The target is the small ribosomal subunit protein bS16 from bacteria, a component of the 30S ribosomal subunit; the sequence used here may be a single domain of it. The binder is a nanobody, a single antibody domain that reaches its target mainly through three loops, CDR1, CDR2 and CDR3. Structures and outcomes alike are computed, not measured: each effect comes from comparing how well a model rates the modelled interfaces. Whether any of these designs really binds is unknown. Residues are numbered sequentially along each chain.

Target sequence: MSVRIRLTKVGKKHQVSFRIVAQDAKSKRDGKFLENLGFYNPHAKPELKIKDDRMNFWILRGAKPTEAVTKLLSELNDKRRTTNAKPEEKSSIRP

Starting nanobody sequence: QVQLQESGGGLVQAGDSLRLSCAASGRTSIVFRMGWFRQAPGKEREFVAGINLVIDSTHYADFVKGRFTISRDNVKNTVYLQMNSLKPEDTAVYYCAAGRRFTLGWGEEYFDYWGQGTQVTVSS

The two are predicted to dock like this:
Amino acid sequence: MSVRIRLTKVGKKHQVSFRIVAQDAKSKRDGKFLENLGFYNPHAKPELKIKDDRMNFWILRGAKPTEAVTKLLSELNDKRRTTNAKPEEKSSIRP
Amino acid sequence: QVQLQESGGGLVQAGDSLRLSCAASGRTSIVFRMGWFRQAPGKEREFVAGINLVIDSTHYADFVKGRFTISRDNVKNTVYLQMNSLKPEDTAVYYCAAGRRFTLGWGEEYFDYWGQGTQVTVSS
Repeated sequence: MSVRIRLTKVGKKHQVSFRIVAQDAKSKRDGKFLENLGFYNPHAKPELKIKDDRMNFWILRGAKPTEAVTKLLSELNDKRRTTNAKPEEKSSIRP
Repeated sequence: QVQLQESGGGLVQAGDSLRLSCAASGRTSIVFRMGWFRQAPGKEREFVAGINLVIDSTHYADFVKGRFTISRDNVKNTVYLQMNSLKPEDTAVYYCAAGRRFTLGWGEEYFDYWGQGTQVTVSS
């Protein structure tokens, strides 16, 4: 079984958001998936939430992110670089 | 278990370039991210640069300002820090770190394995 980490669309026209899912590579993009790994809301206040432990689980077992997932996470990772990953937190680097 | 070995540190003059290397060995298949931290005498250790090996993305501390570049060689399980336009304030012990968690944060708490450090000294 070949597993991909994919985006699937949810919601209505003009209110589209996304799930990040582990899915069999043979499944249709918006069909059945094995596990929900997070979501992304691209609206005026964009929100990304990732279940880190579940991402780790699938990646360790050979799941591959699609280009769409890779691009999304890379772009949001860059934004975190400019706005801090934790808002309003002034924590120093821990030992 | 993952072991990290830094190399490439030394004494250079302001304006010079230096390339640090970090070789990972052991169970490297569980390493999803690698990064560089530095600690100057009397200061807290601070993040310099990192690479997420799953999504092939990089992140840099603001003080880098395009002077440093992190890159990787997957065949050698090695990550590099190219440091250009070095300044005396870059003088520090540079530590390589590796993490086995997928995450988008770059705090020290996300790194599970640490090298022994390599000294970089930049004289005026």

The site on the target is mostly helical. Its greasy part includes Met55, Ile59, Leu60 and Leu73, with Ile50 and Pro65 close by. Around this lie polar and charged residues: Asp52, Asp53 and Asp78 carry negative charge, Arg80 and Arg81 carry positive charge, and Asn56, Ser74, Asn77 and Asn84 offer polar groups.

In the starting model, the binder's Phe32 in CDR1 covers target Ile59 and Leu60. In CDR2, Val54 and Ile55 rest on the greasy patch, Ser57 hydrogen-bonds to Asn77, and His59 lies against the two arginines. In CDR3, Phe102 sits among Met55, Ile59 and Leu73, while Thr103 and Trp106 hydrogen-bond to Asp52 and Asn77. The trials below change the binder one residue at a time, each time starting from the parent sequence, meaning the best design so far.

Trial 1 is F32L, in CDR1. The parent's Phe32 lies against target Ile59 and Leu60. In the event of F32L, predicted affinity for the target will probably increase. Leu32 keeps both contacts, though the modelled pose shifts. A likely reason is that a smaller, aliphatic side chain suits these two aliphatic neighbors better than a bulky ring does. The parent sequence now carries Leu32.

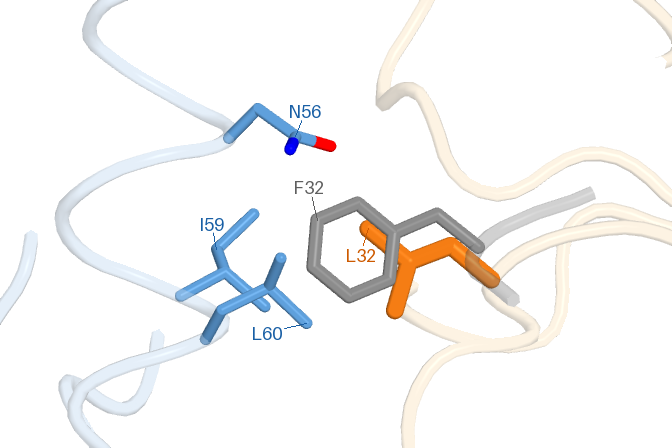
F32L in close-up, with the old side chain in gray, the new one in orange and target residues Asn56, Ile59 and Leu60 in blue. Each close-up shows one of several predicted models, with close polar atoms joined by dashes; some don't hold up in repeat predictions, and the text doesn't count them.

Trial 2 is T58D, in CDR2. Thr58 sits at the edge of the interface, only just within reach of target Asn77 and Asp78. Looking at T58D, the predicted binding verdict is neutral. Asp58 keeps a faint contact with Asn77 and none with Asp78. The side chain probably touches too little for its new charge to matter. The parent sequence stays as it was.

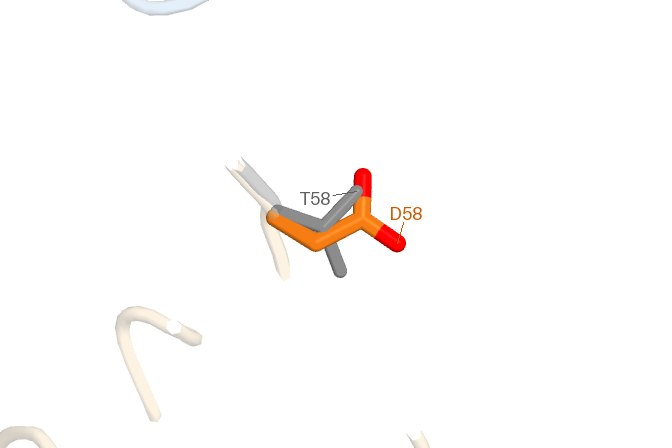
T58D in close-up, with the old binder laid onto the new pose and no target residue close enough to be drawn.

Trial 3 is L32G, which returns to the CDR1 position where Leu32 covers target Ile59 and Leu60. By the model's reckoning, the L32G variant is a much weaker binder than the parent sequence. The model no longer settles on a pose it trusts, so no contacts can be read for Gly32. Glycine has no side chain to cover the greasy pair, which probably explains the loss. Leu32 stays.

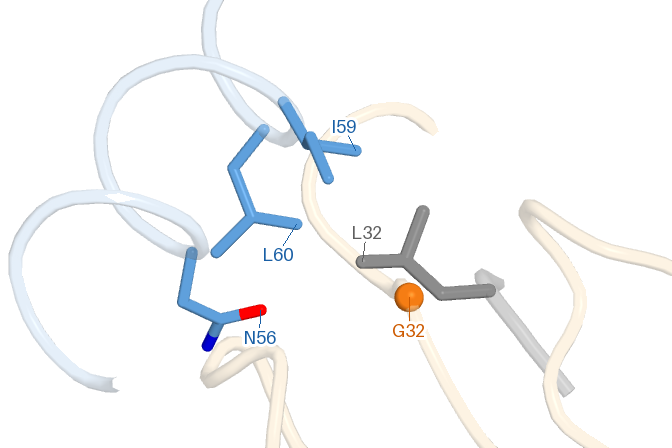
L32G in close-up, beside target residues Asn56, Ile59 and Leu60.

Trial 4 is S29A, also in CDR1. Ser29 makes only a glancing contact with target Leu60. If S29A is tested, it is predicted to come out behind the parent sequence. Ala29 has no lasting contact with the target, and the pose shifts. The change removes a small polar hydroxyl group, but so slight a contact does not explain the result well. Ser29 is kept.

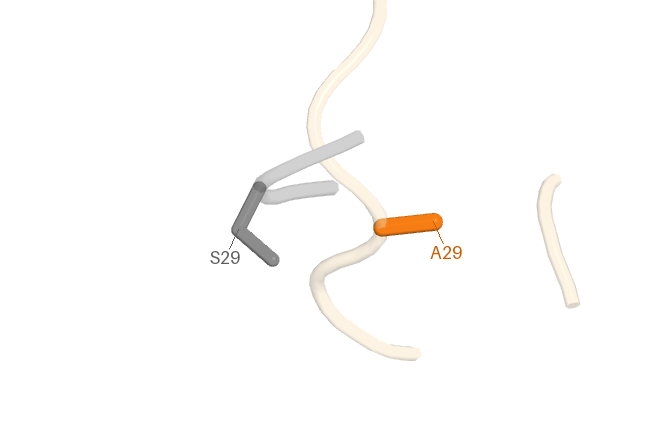
S29A in close-up, with no target residue close enough to be drawn.

Trial 5 is T58K, at the CDR2 edge position again, where Thr58 lies just within reach of target Asn77 and Asp78. Summary for T58K: a neutral change, as predicted. Lys58 stays only marginally near Asp78. The pose shifts, and the binder's Phe102 picks up a contact with target Ile50. Opposite charges attract, but the contact with Asp78 is probably too faint to pay. Thr58 remains in the parent sequence.

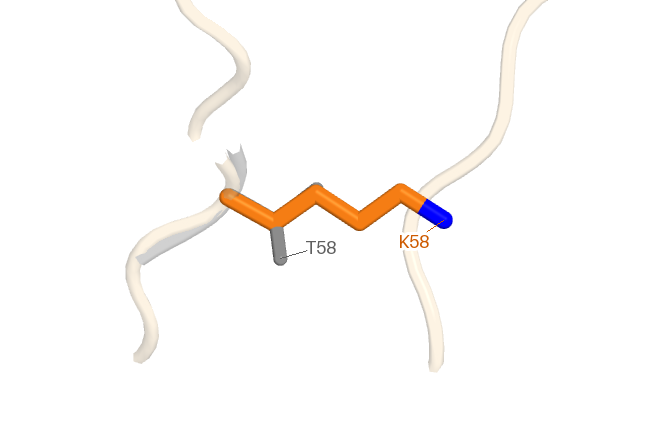
T58K in close-up, with the old binder laid onto the new pose and no target residue close enough to be drawn.

Trial 6 is G107D, in CDR3. Gly107 has no steady contact with the target. In the event of G107D, predicted affinity will probably stay put. Asp107 finds no steady partner either, so the added negative charge seems to have little to act on. The parent sequence is unchanged.

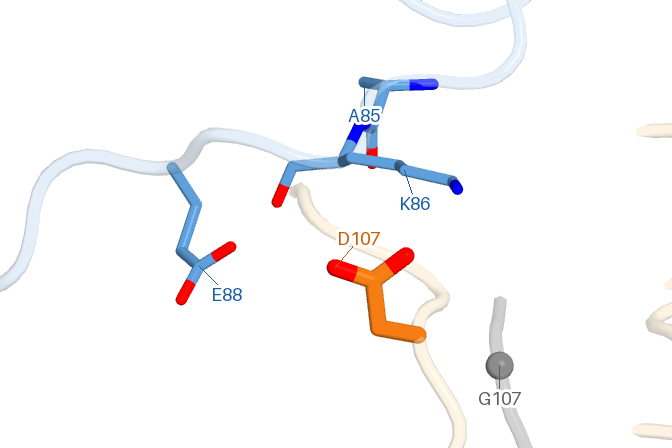
G107D in close-up, near target residues Ala85, Lys86 and Glu88.

Trial 7 is R101P, in CDR3. Arg101 lies loosely near target Asp53 and Asn56. Looking at R101P, the predicted binding verdict is unfavorable. Pro101 does lie against Asn56, and as the pose shifts Ile55 gains contacts with Ser74 and Asn77. In exchange, Leu32 loses Ile59, Ser57 loses its packing on Ser74, and Leu104 loses Asn77. Proline also has no positive charge to offer Asp53, which may be part of the cost. Arg101 is kept.

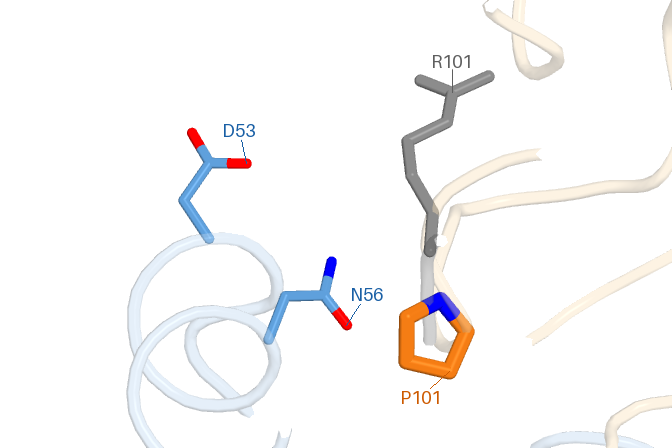
R101P in close-up, beside target residues Asp53 and Asn56.

Trial 8 is T103L, in CDR3. Thr103 hydrogen-bonds to target Asp52. By the model's reckoning, the T103L variant is a stronger binder than the parent sequence. Leu103 gives up that bond, rests on Leu73 and makes a hydrogen bond to Arg80 through its own backbone. The pose shifts: Ile55 gains Ser74, Arg101 forms a salt bridge with Asp53, and Trp106 settles on Arg81, while Ser57 loses its packing on Ser74 and Leu104 loses its packing on Asn77. The greasy contact between Leu103 and Leu73 probably more than repays the lost polar one. Leu103 joins Leu32 in the parent sequence.

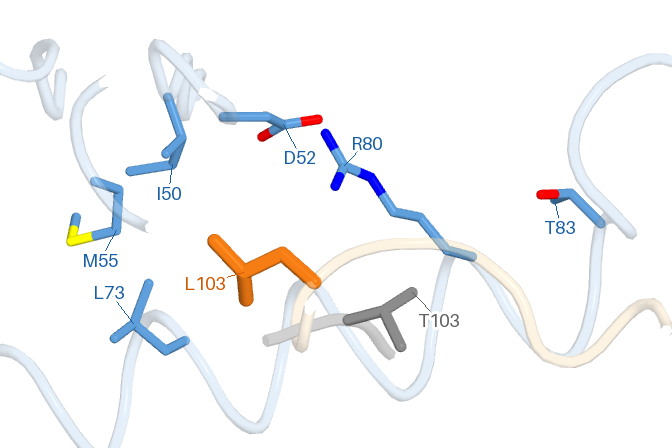
T103L in close-up, among target residues Ile50, Asp52, Met55, Leu73, Arg80 and Thr83.

Trial 9 is G105D, in CDR3. Gly105 is only marginally in contact with target Arg80. If G105D is tested, it is predicted to come out behind the parent sequence. A negative charge near an arginine sounds attractive, yet Asp105 finds no steady contact. The pose shifts, and Leu103 trades Leu73 and its backbone hydrogen bond to Arg80 for packing on Asp52. Ile55 loses Ser74, while Val54 gains Pro65 and Ser57 gains Ser74. The disturbance around Leu103 is a plausible reason for the loss. Gly105 stays.

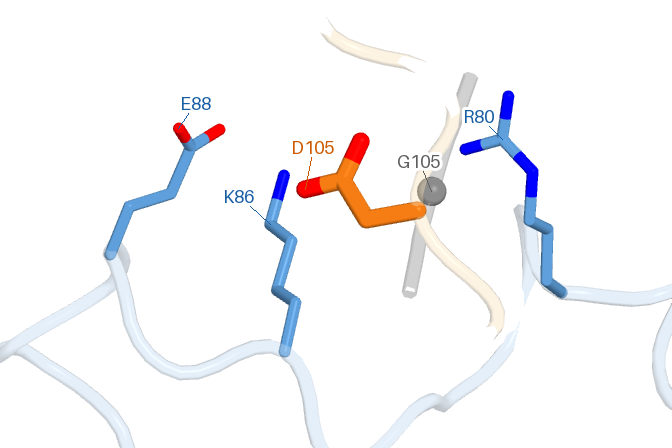
G105D in close-up, near target residues Arg80, Lys86 and Glu88.

Trial 10 is L32H, back in CDR1, where Leu32 covers target Ile59 and Leu60. Summary for L32H: a large predicted setback. Once more the model finds no pose it trusts, so His32 has no contacts to report. Histidine is more polar than leucine and probably a poor match for two greasy neighbors. Leu32 is retained.

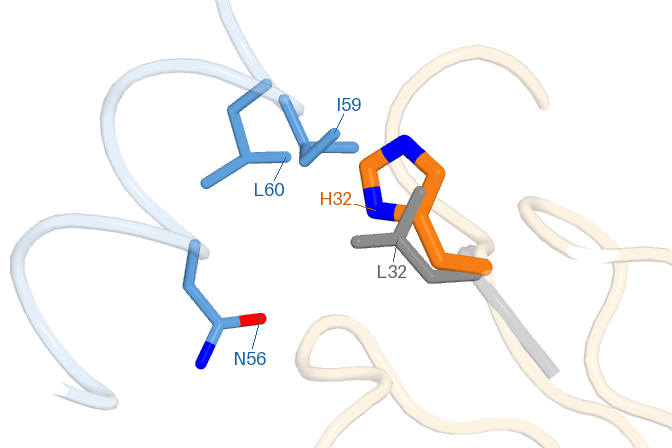
L32H in close-up, beside target residues Asn56, Ile59 and Leu60.

Trial 11 is L104M, in CDR3. Leu104 grazes target Asn77 and Arg80. In the event of L104M, predicted affinity will probably stay put. Met104 still grazes Asn77 but no longer Arg80. Leucine and methionine are both greasy and similar in size, so a small effect is unsurprising. The parent sequence keeps Leu104.

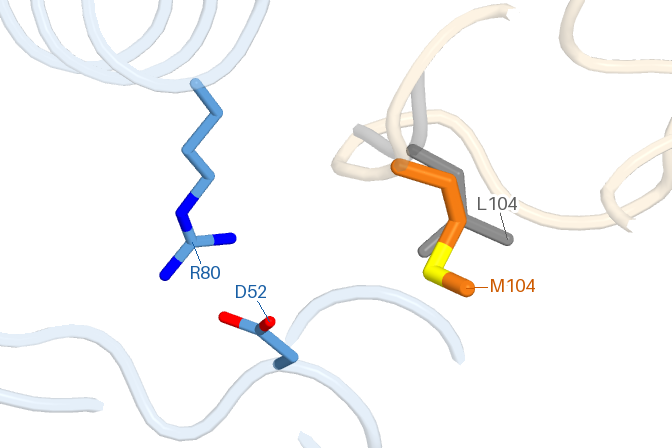
L104M in close-up, near target residues Asp52 and Arg80.

Trial 12 is W106Y, in CDR3. Trp106 lies against target Arg81. Looking at W106Y, the predicted binding verdict is favorable. Tyr106 keeps the same contact with Arg81. Tyrosine is a smaller aromatic residue and may fit more easily here, but the contacts themselves do not show why it does better. The parent sequence now carries Leu32, Leu103 and Tyr106.

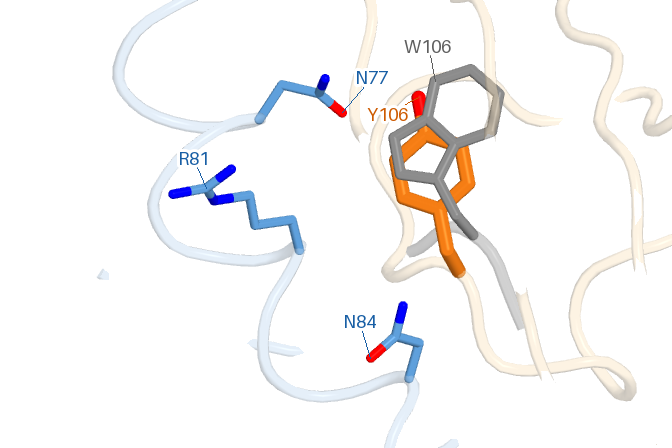
W106Y in close-up, beside target residues Asn77, Arg81 and Asn84.

Trial 13 is G107L, at a CDR3 position where Gly107 now just brushes target Asn84. By the model's reckoning, the G107L variant is a weaker binder than the parent sequence. Yet it gains contacts: Leu107 packs against Asn84, Leu104 reaches Pro87, and Glu109 forms a salt bridge with Lys86. A greasy side chain against a polar asparagine may be a poor match, but the contacts do not settle the matter. Gly107 stays.

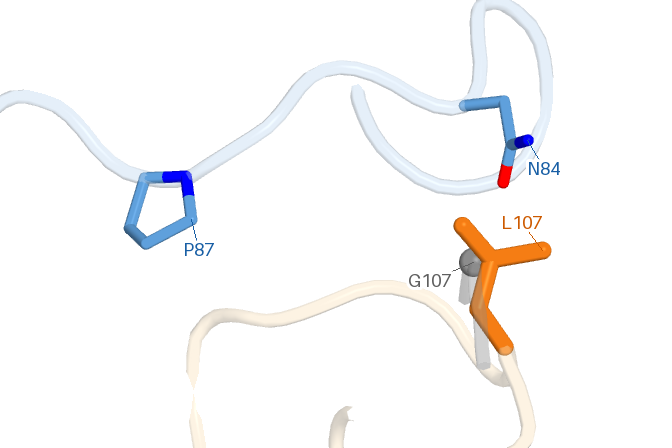
G107L in close-up, beside target residues Asn84 and Pro87.

Trial 14 is G105D again, this time in a parent sequence that has Tyr106. Gly105 lies marginally near target Arg80 and Thr83. If G105D is tested, it is predicted to come out far behind the parent sequence. Asp105 only skims Asn77 and Arg80. As the pose shifts, Leu103 leaves Leu73 for Asp52, Ile55 loses Ser74 and Arg101 loses Asn56, although Val54 gains Pro65 and Ser57 gains Ser74. As before, the faint approach to Arg80 probably does not make up for the contacts lost elsewhere. Gly105 is kept.

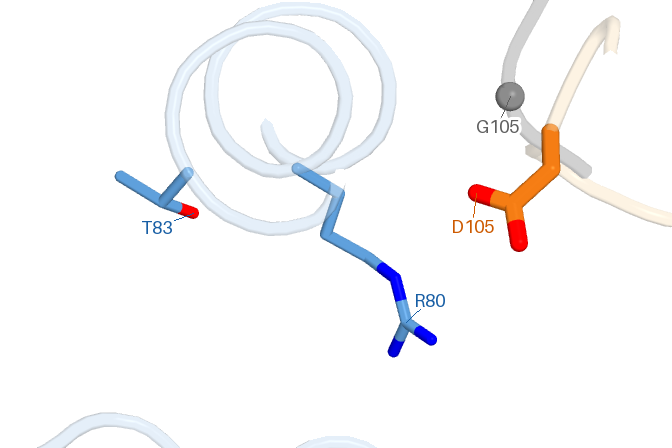
G105D in close-up, in the parent with Tyr106, near target residues Arg80 and Thr83.

Trial 15 is L53F, in CDR2. Leu53 has no steady contact with the target. Summary for L53F: a large predicted setback. Phe53 makes no steady contact either, but the pose shifts, and Ile55 loses Ser74 while Leu103 loses Leu73. The bulkier ring probably disturbs the binder's neighboring contacts indirectly. Leu53 remains.

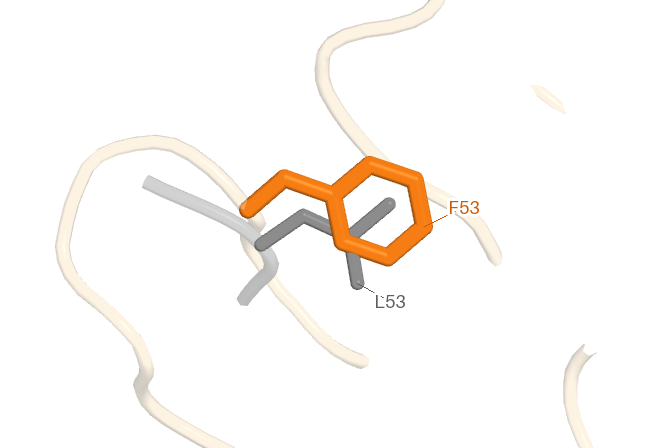
L53F in close-up, with no target residue close enough to be drawn.

Trial 16 is E109F, late in CDR3. Glu109 has no steady contact with the target. In the event of E109F, predicted affinity will probably decrease. Phe109 does gain packing on target Pro87, so the contacts offer no explanation for the loss. The parent sequence keeps Glu109.

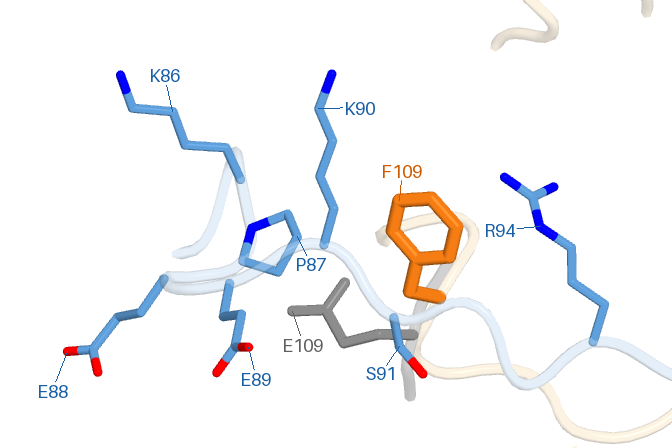
E109F in close-up, near target residues Lys86, Pro87, Glu88, Glu89, Lys90, Ser91 and Arg94.

Trial 17 is E109H, at the same position, where Glu109 still lacks a steady target contact. Looking at E109H, the predicted binding verdict is neutral. His109 lies against target Lys86, a contact that seems to bring no net benefit. Since histidine also removes the glutamate, losing Glu109 cannot by itself account for the phenylalanine result. The parent sequence is left as it was.

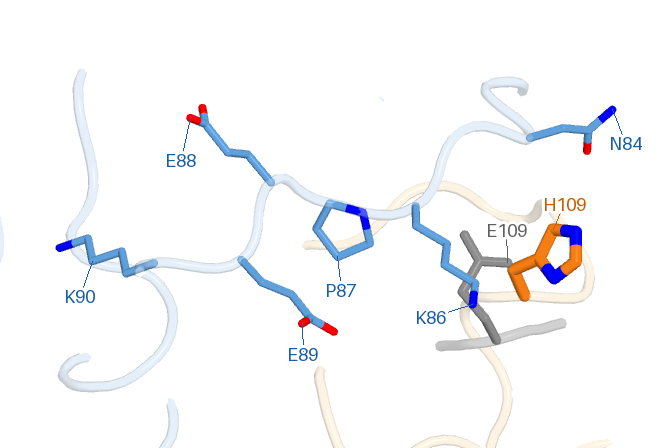
E109H in close-up, near target residues Asn84, Lys86, Pro87, Glu88, Glu89 and Lys90.

The best design overall is therefore the starting nanobody with F32L, T103L and W106Y. It is predicted to bind far more strongly than the start, though the model is only moderately confident in its interface.

Final nanobody sequence: QVQLQESGGGLVQAGDSLRLSCAASGRTSIVLRMGWFRQAPGKEREFVAGINLVIDSTHYADFVKGRFTISRDNVKNTVYLQMNSLKPEDTAVYYCAAGRRFLLGYGEEYFDYWGQGTQVTVSS

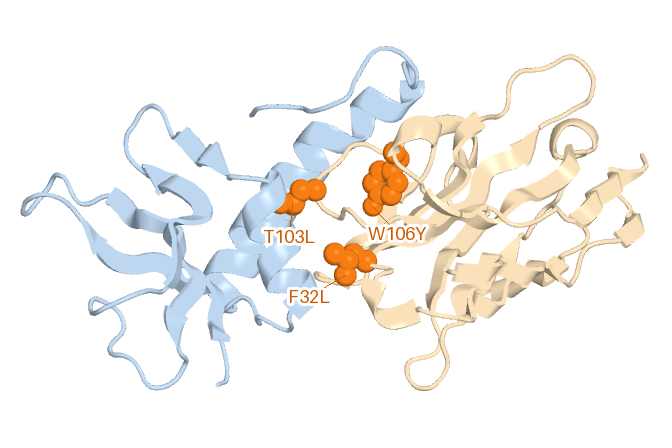
The whole final complex, with the target in pale blue, the binder in pale orange and the side chains that differ from the start shown as orange spheres.

What does this target want from a binder? The predictions favor a greasy core. Position 32 needs a side chain that covers Ile59 and Leu60: leucine does better than phenylalanine, while glycine and histidine do badly. Position 103 favors leucine, which rests on Leu73, over threonine. Phe102 sits at the center, against Met55, Asn56, Ile59 and Leu73, and Ile55 lies on Thr70, Leu73 and Ser74; neither was varied, so their importance is inferred from contacts alone.

Around that core, the predictions favor charge and polarity that match the target. Arg101 pairs with Asp53, and replacing it with proline costs predicted affinity. An aromatic residue at position 106 suits Arg81, with tyrosine ahead of tryptophan. Ser57 and His59 both hydrogen-bond to Asn77, but they too went untested.

As for what to avoid, the predictions advise against aspartate at 105, which fails in both parents tried, and against phenylalanine at 53, which touches nothing yet appears to upset its neighbors. Bulky greasy residues at 107 and 109 also look unhelpful even though they add contacts, so contact alone is a poor guide. Ser29 is better left alone, for reasons that remain unclear. Positions 58 and 104 tolerate the changes tried, as do 107 with aspartate and 109 with histidine, which makes them places to adjust other properties rather than likely sources of stronger predicted affinity.